Scientist: The target is a DUF995 domain-containing protein from Paracoccaceae.

Target sequence: MKRRYLTMILVLPGHALAEKQLSPGEFEELVSGKTLYFEQNGSPYGAERYRYGRQSTWQYTDGSCVEGQWYAIEDTICFIYENSPFSPQCWIFTNRDGDYFARTVGTQEGAASELIVSREDNEPLDCPGPDLGV

Starting minibinder sequence: NLADFLKEVEKKAEELAKMIKQGADLRQVAAQITPLIVAVRFVLRRSADDDDDEIRRKLRRALRELQRLLEEVQRRRRRERRDQQ

Predicted starting complex, target first:
């Protein structure tokens, strides 16, 4: 009878590789003229199209879109959207071993809420017009 | 609605003016004025086709006041840094 021995991979309580926070200029270079697609925990989270003048369009996973504007305070990137202009969402964008991540201010690297940029392209978002569903 | 947005802008501007009078940290005050300026500019851009000309004029006035306030706060910050030599 052969004993199968699974090599036990010791999983240390891990830090992700050291991250580098993007400056506002580095962030602008990353996003300018592009659409970035975000995932959270391996599931689609949404997509953001970036346009001239730090304007953006966010697409939710249901396909609906909202117009936004981003700005920087120090190295933090903040977004306001037309549906909630007094509730800015502020993010720390990072590069970690060639991958780009975003987390809200006050969260730690690798937290469950951290987003990854899963892909990017230069395509506009396919945003619907006014909701004509049922 | 645009009227409610204007009312909230005016409220937040008044709160900021109080913070300045009470000697609040000017770096923190500037950090609170900036998102308000961005929000007002954004809402004005997004409402350009609305028929609320009176409210839109009040918002443009509020924007200019916030911009002047931020400029004054930044001038005072520069003086404070200089005086701390």
């Amino acid at each position: 009878m052969k004993r199968r021995y699974l090599t036990m991979i010791l999983v240390l309580p891990g830090h992700a590789l050291a991250e580098k926070q993007l400056s506002p200029g580095e962030f602008e270079e990353l996003v300018s003229g592009k659409t970035l697609y975000f995932e959270q925990n391996g599931s689609p989270y949404g997509a953001e199209r970036y346009r001239y003048g730090r304007q953006s369009t966010w697409q939710y996973t249901d396909g609906s879109c909202v117009e936004g504007q981003w700005y920087a305070i120090e190295d933090t990137i903040c977004f306001i959207y037309e549906n909630s202009p007094f509730s800015p969402q502020c993010w720390i964008f990072t590069n970690r071993d060639g991958d780009y991540f975003a987390r809200t201010v006050g969260t730690q690297e690798g937290a469950a809420s951290e987003l990854i940029v899963s892909r990017e392209d230069n395509e506009p978002l396919d945003c619907p017009g006014p909701d004509l569903g049922v | 609605n645009l009227a409610d947005f204007l009312k909230e802008v005016e409220k937040k501007a008044e709160e900021l003016a109080k913070m300045i009078k009470q000697g609040a940290d000017l770096r923190q005050v500037a950090a609170q004025i900036t998102p308000l300026i961005v929000a007002v500019r954004f809402v004005l851009r997004r409402s350009a086709d609305d028929d609320d000309d009176e409210i839109r004029r009040k918002l443009r006035r509020a924007l200019r006041e916030l911009q002047r306030l931020l400029e004054e706060v930044q001038r005072r910050r520069r003086r404070e840094r200089r005086d701390q030599q």

Colleague: All the structures and outcomes here are a model's predictions, untested by experiment.

Scientist: The first round is F42H in the binder. What happens?

Colleague: F42, on helix 2, rests against the target's G68, Q69, I80, Y81 and E82. Histidine is predicted to destabilize the complex greatly, and no reliable binding arrangement emerges. Its smaller, more polar ring probably covers this patch less well.

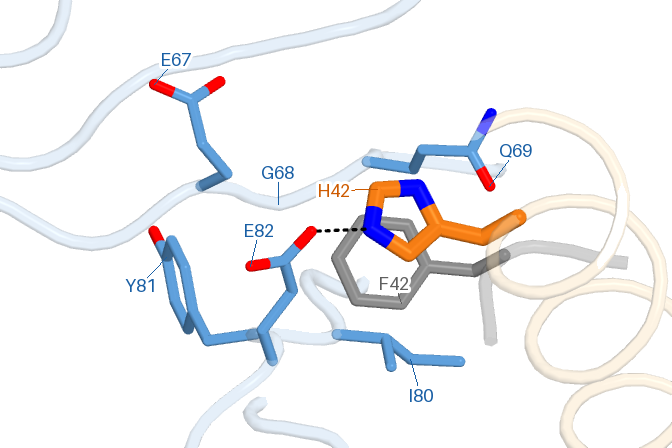
F42H beside target E67, G68, Q69, I80, Y81 and E82, with the old side chain gray, the new one orange and target residues blue. Each close-up shows one of several predicted models, with close polar atoms joined by dashes; the text follows the consensus of the predictions, so the two can differ.

Scientist: What about R27H together with R46H?

Colleague: Both sit on helix 2. R27 forms a salt bridge with target E74, while R46 forms one with target E82 and leans on E67. Predicted affinity decreases. The histidines only graze E74 and E67, respectively, and binder R45 loses its hydrogen bond to target Q55. Short, mostly neutral histidine is likely a poor partner for glutamate, though I can't divide the blame between the changes.

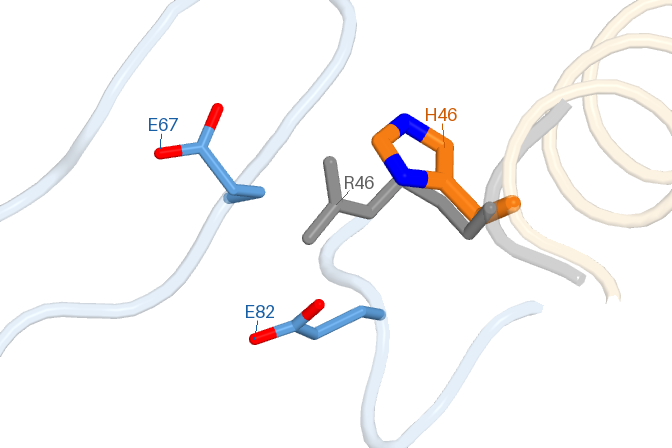
R46H with target E67 and E82.

Scientist: How does E8M fare?

Colleague: E8, on helix 1, lies against F86 in a target loop. With methionine, predicted affinity falls sharply, and the binder's placement becomes uncertain. Methionine usually suits an aromatic neighbor, so the contacts don't explain this.

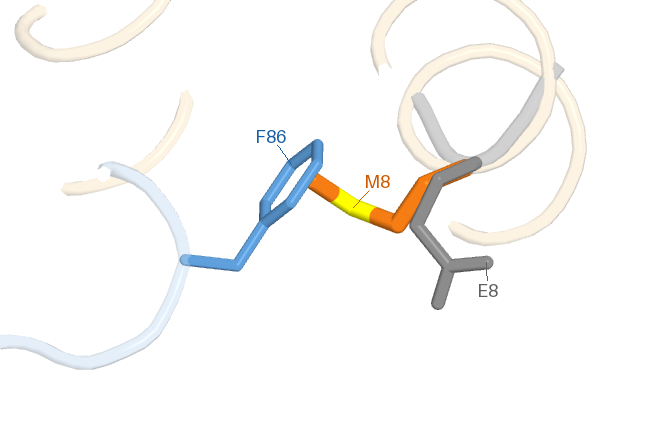
E8M near target F86, with the variant laid onto the earlier design's pose.

Scientist: And R46V by itself?

Colleague: This replaces the arginine touching target E67 and E82. The complex is predicted to be much less stable, with no dependable binding geometry. Losing the salt bridge may matter in this design, and valine has little reach and is a poor helix former.

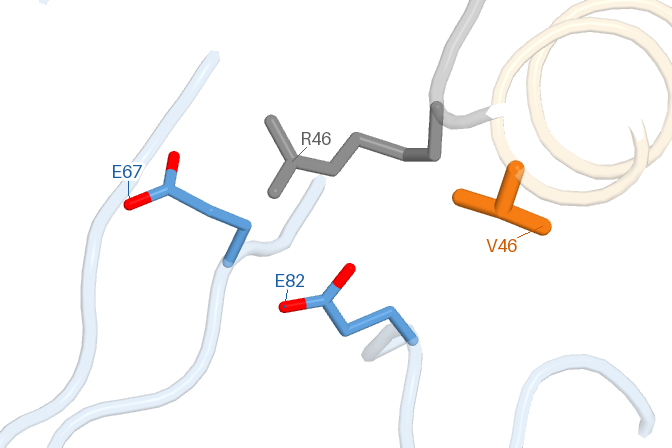
R46V alongside target E67 and E82.

Scientist: What does F42Y do?

Colleague: It adds a hydroxyl to the ring lying over the target patch around Q69 and I80. Predicted affinity drops steeply, and the model cannot place the binder with confidence. The hydroxyl may lack room, or be buried without a hydrogen-bond partner.

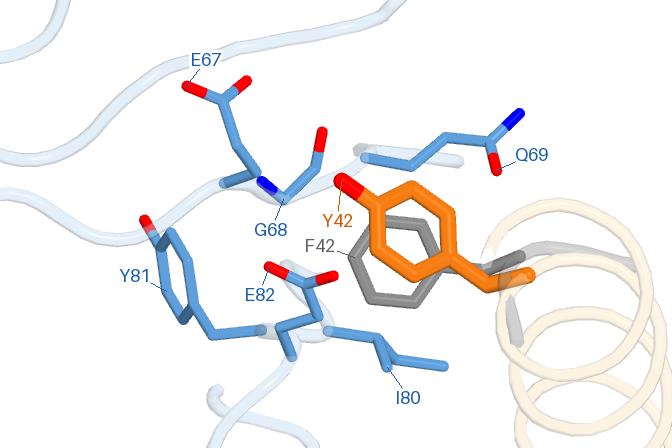
F42Y among target E67, G68, Q69, I80, Y81 and E82.

Scientist: And F42Q?

Colleague: Here a flexible amide replaces the ring on that same patch. This is predicted to destabilize the complex severely, again leaving no trustworthy arrangement. Taken with histidine and tyrosine, it suggests that the site prefers a fully nonpolar ring.

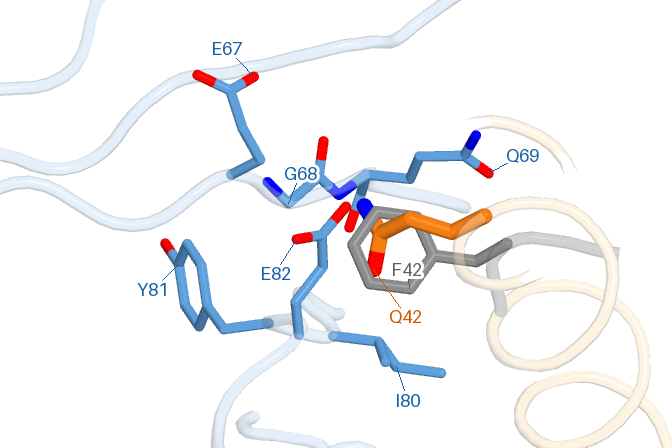
F42Q with target E67, G68, Q69, I80, Y81 and E82.

Scientist: How about R46A?

Colleague: The arginine that reaches target E67 and E82 shrinks to a methyl group. A large decrease in predicted affinity follows, and the binding mode is unresolved. Alanine favors helices, so lost reach and charge explain both this and valine better than helix stability does.

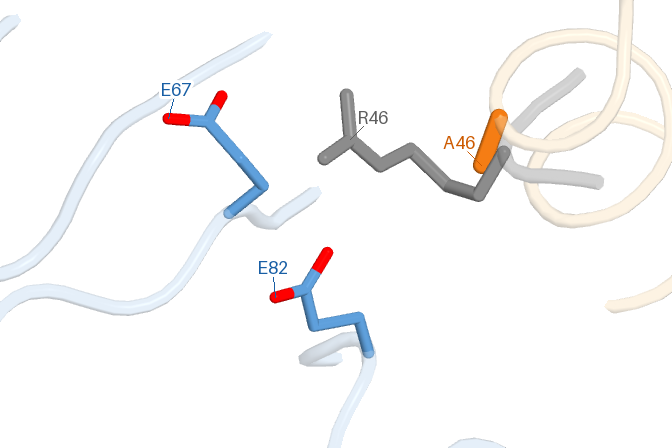
R46A next to target E67 and E82.

Scientist: This round combines E8L and R45N. What is predicted?

Colleague: E8 touches target F86. R45, on helix 2, hydrogen-bonds to target Q55 and Q69 and also rests against Q55. The pair is predicted to destabilize the complex strongly, without a credible bound structure. Asparagine may be too short for those bonds, but E8L could also be responsible.

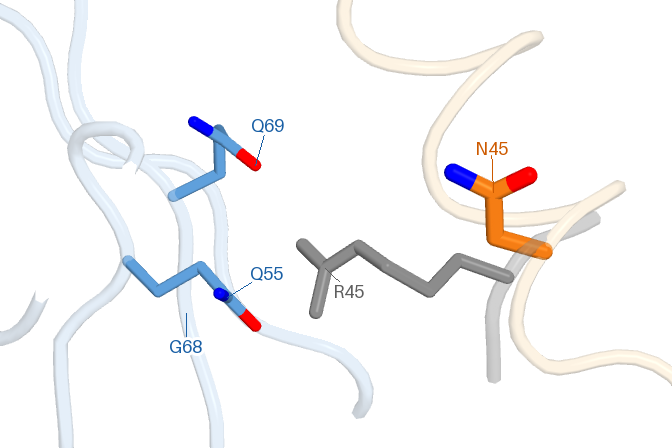
R45N with target Q55, G68 and Q69.

Scientist: What happens with K12Y?

Colleague: K12, on helix 1, also lies against target F86. Predicted affinity is far lower with tyrosine. The new ring still contacts F86, so the contacts offer no clear cause, although lysine's charge or flexibility might matter. The starting design remains the reference, the best so far.

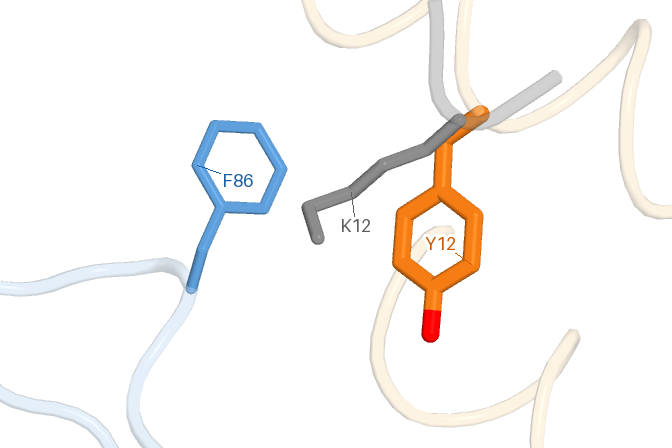
K12Y beside target F86.

Scientist: And V43I?

Colleague: V43, on helix 2, sits against P85 in the target loop. Isoleucine is predicted to stabilize the complex greatly, and this design becomes the reference. I43 keeps the P85 contact, while binder F42 loses its contact with target I80. The extra carbon plausibly gives a snugger fit against the proline ring, though the contacts alone don't account for so large a gain.

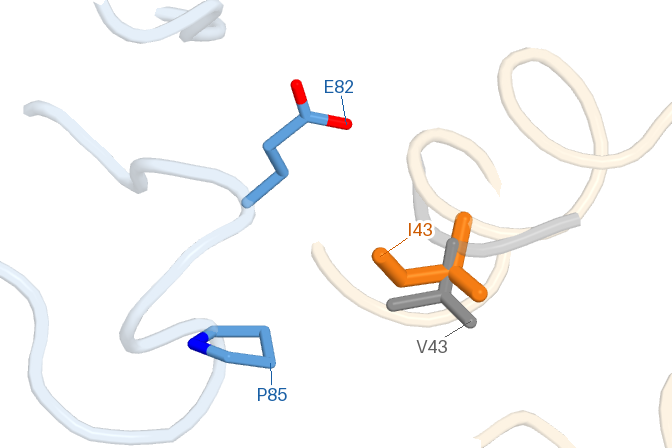
V43I with target E82 and P85.

Scientist: With I43 in place, what do E8L and R45T do?

Colleague: In the reference, E8 still meets target F86, and R45 still hydrogen-bonds to target Q55 and Q69. Predicted affinity decreases sharply, and the binder has no well-defined position. Threonine, like asparagine, lacks arginine's reach. However, both rounds changing R45 include E8L, so neither isolates the arginine's contribution.

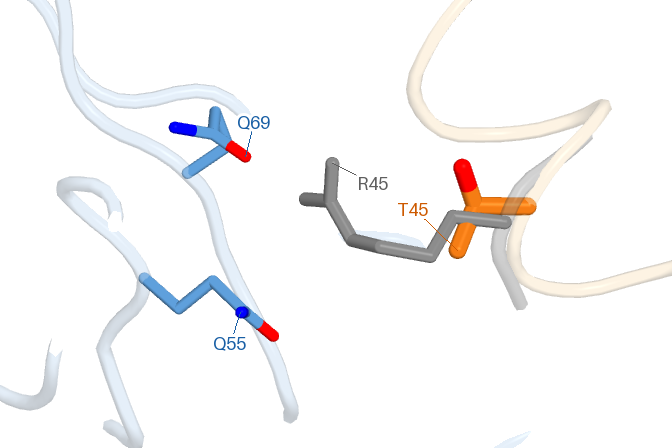
R45T near target Q55 and Q69.

Scientist: What about K12R with R46L?

Colleague: K12 contacts target F86, and R46 touches target E67 while pairing with E82. Predicted affinity increases, so both changes join I43 in the reference. R12 stays against F86, L46 rests on E82, and binder F42 regains target I80.

The salt bridge at position 46 is therefore dispensable in this setting. Leucine may supply packing that valine and alanine cannot, but those were tried without I43 or R12. The gain could come from either change or both.

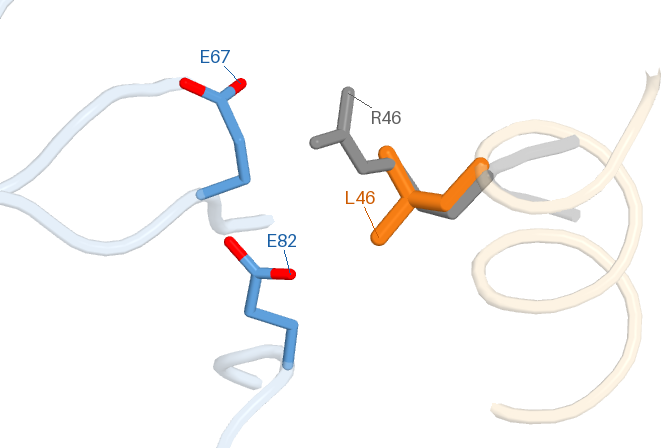
R46L beside target E67 and E82.

Scientist: How do P35E and A39Y fare together?

Colleague: Both are on helix 2. In the reference, P35 only brushes target Y71, I80 and P88, and A39 sits against I80. The combination is predicted to destabilize the complex greatly.

E35 lies against target Y71 and hydrogen-bonds to it, Y39 meets target P85 and F86, and binder A31 reaches target I73. Yet binder F5 loses P85, and binder V9 and L36 lose F86. The bulky tyrosine may wedge that loop away from its partners, though the glutamate could contribute too. New contacts can come at the expense of existing ones.

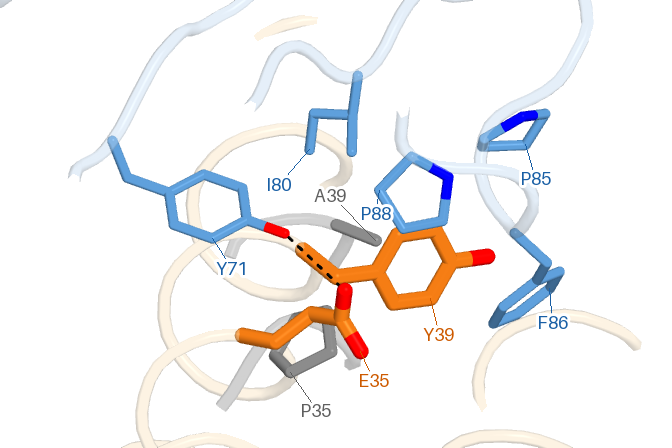
A39Y and P35E with target Y71, I80, P85, F86 and P88.

Scientist: What does R79E do?

Colleague: R79, on helix 3, has no persistent contact with the target. Predicted affinity is essentially unchanged, and the reference keeps arginine. Glutamate makes no lasting contact either, which probably explains why reversing the charge matters so little.

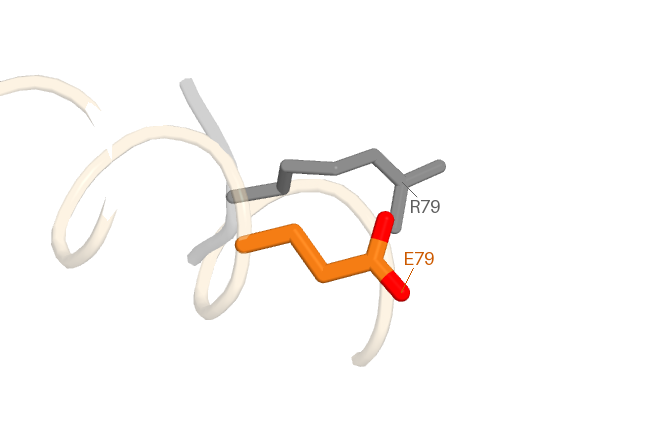
R79E, with no target residue close enough to be drawn.

Scientist: And R27K?

Colleague: R27 pairs with target E74. The predicted stability of the complex stays about the same, so the change isn't carried forward. Lysine preserves the salt bridge, suggesting that either long, positive side chain serves here.

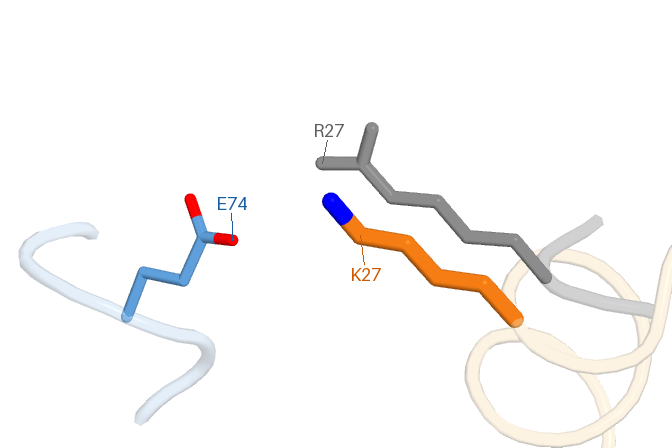
R27K with target E74.

Scientist: What happens with P35A?

Colleague: P35 has only glancing contact with target Y71, I80 and P88. Alanine is predicted to stabilize the complex and enters the reference. A35 itself just skims Y71 and P88, but binder A31 and T34 now settle against target I73, while binder L46 loses its packing with target E82. Proline lacks the backbone hydrogen needed for regular helical bonding, so replacing it may let helix 2 sit better on the target's strands.

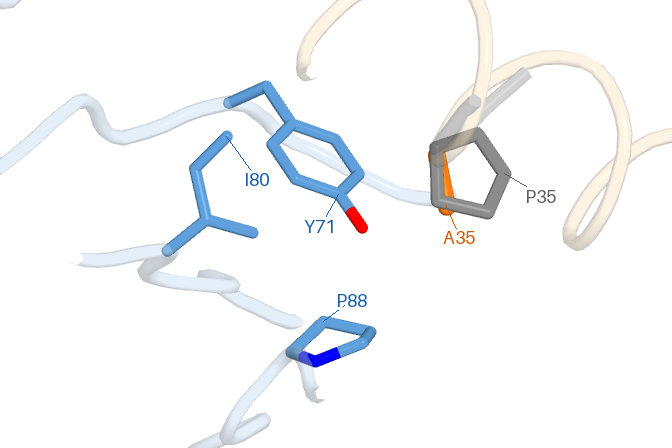
P35A near target Y71, I80 and P88.

Scientist: Which design is best overall?

Colleague: The one carrying K12R, P35A, V43I and R46L. Its predicted affinity is far higher than the starting design's, and its interface is modelled with confidence.

Its sequence is: NLADFLKEVEKRAEELAKMIKQGADLRQVAAQITALIVAVRFILRLSADDDDDEIRRKLRRALRELQRLLEEVQRRRRRERRDQQ

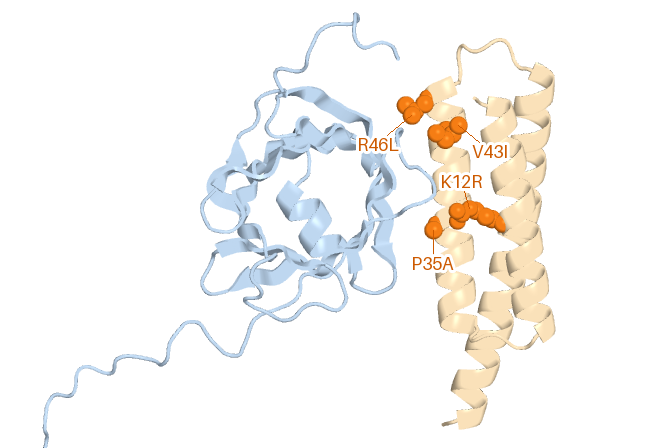
The whole final complex, with the target pale blue, the binder pale orange and side chains that differ from the start as orange spheres.

Scientist: So what does this target want from a binder?

Colleague: The predictions favor close packing around the target's P85 and F86. Binder F5, A39 and I43 meet the proline, while F5, E8, V9, R12 and L36 surround the phenylalanine. Isoleucine at 43 gives the largest isolated gain. Along the target's strands, they favor phenylalanine at binder position 42 and alanine over proline at 35, with binder A31, T34 and V38 covering target Y71, I73 and I80.

Among the polar contacts, arginine or lysine at binder position 27 suits target E74, which also pairs with binder R77 in the final design. Binder E8 and R45 are best retained, although R45 was never changed alone and ends up simply resting on target Q55. Position 46 accepts leucine, at least alongside R12 and I43.

The predictions argue against more polar replacements for binder F42, methionine at 8, tyrosine at 12 and, in the starting design, valine or alanine at 46. They also disfavor the histidine pair at 27 and 46, and glutamate at 35 combined with tyrosine at 39, which disturbs the packing around the target's loop.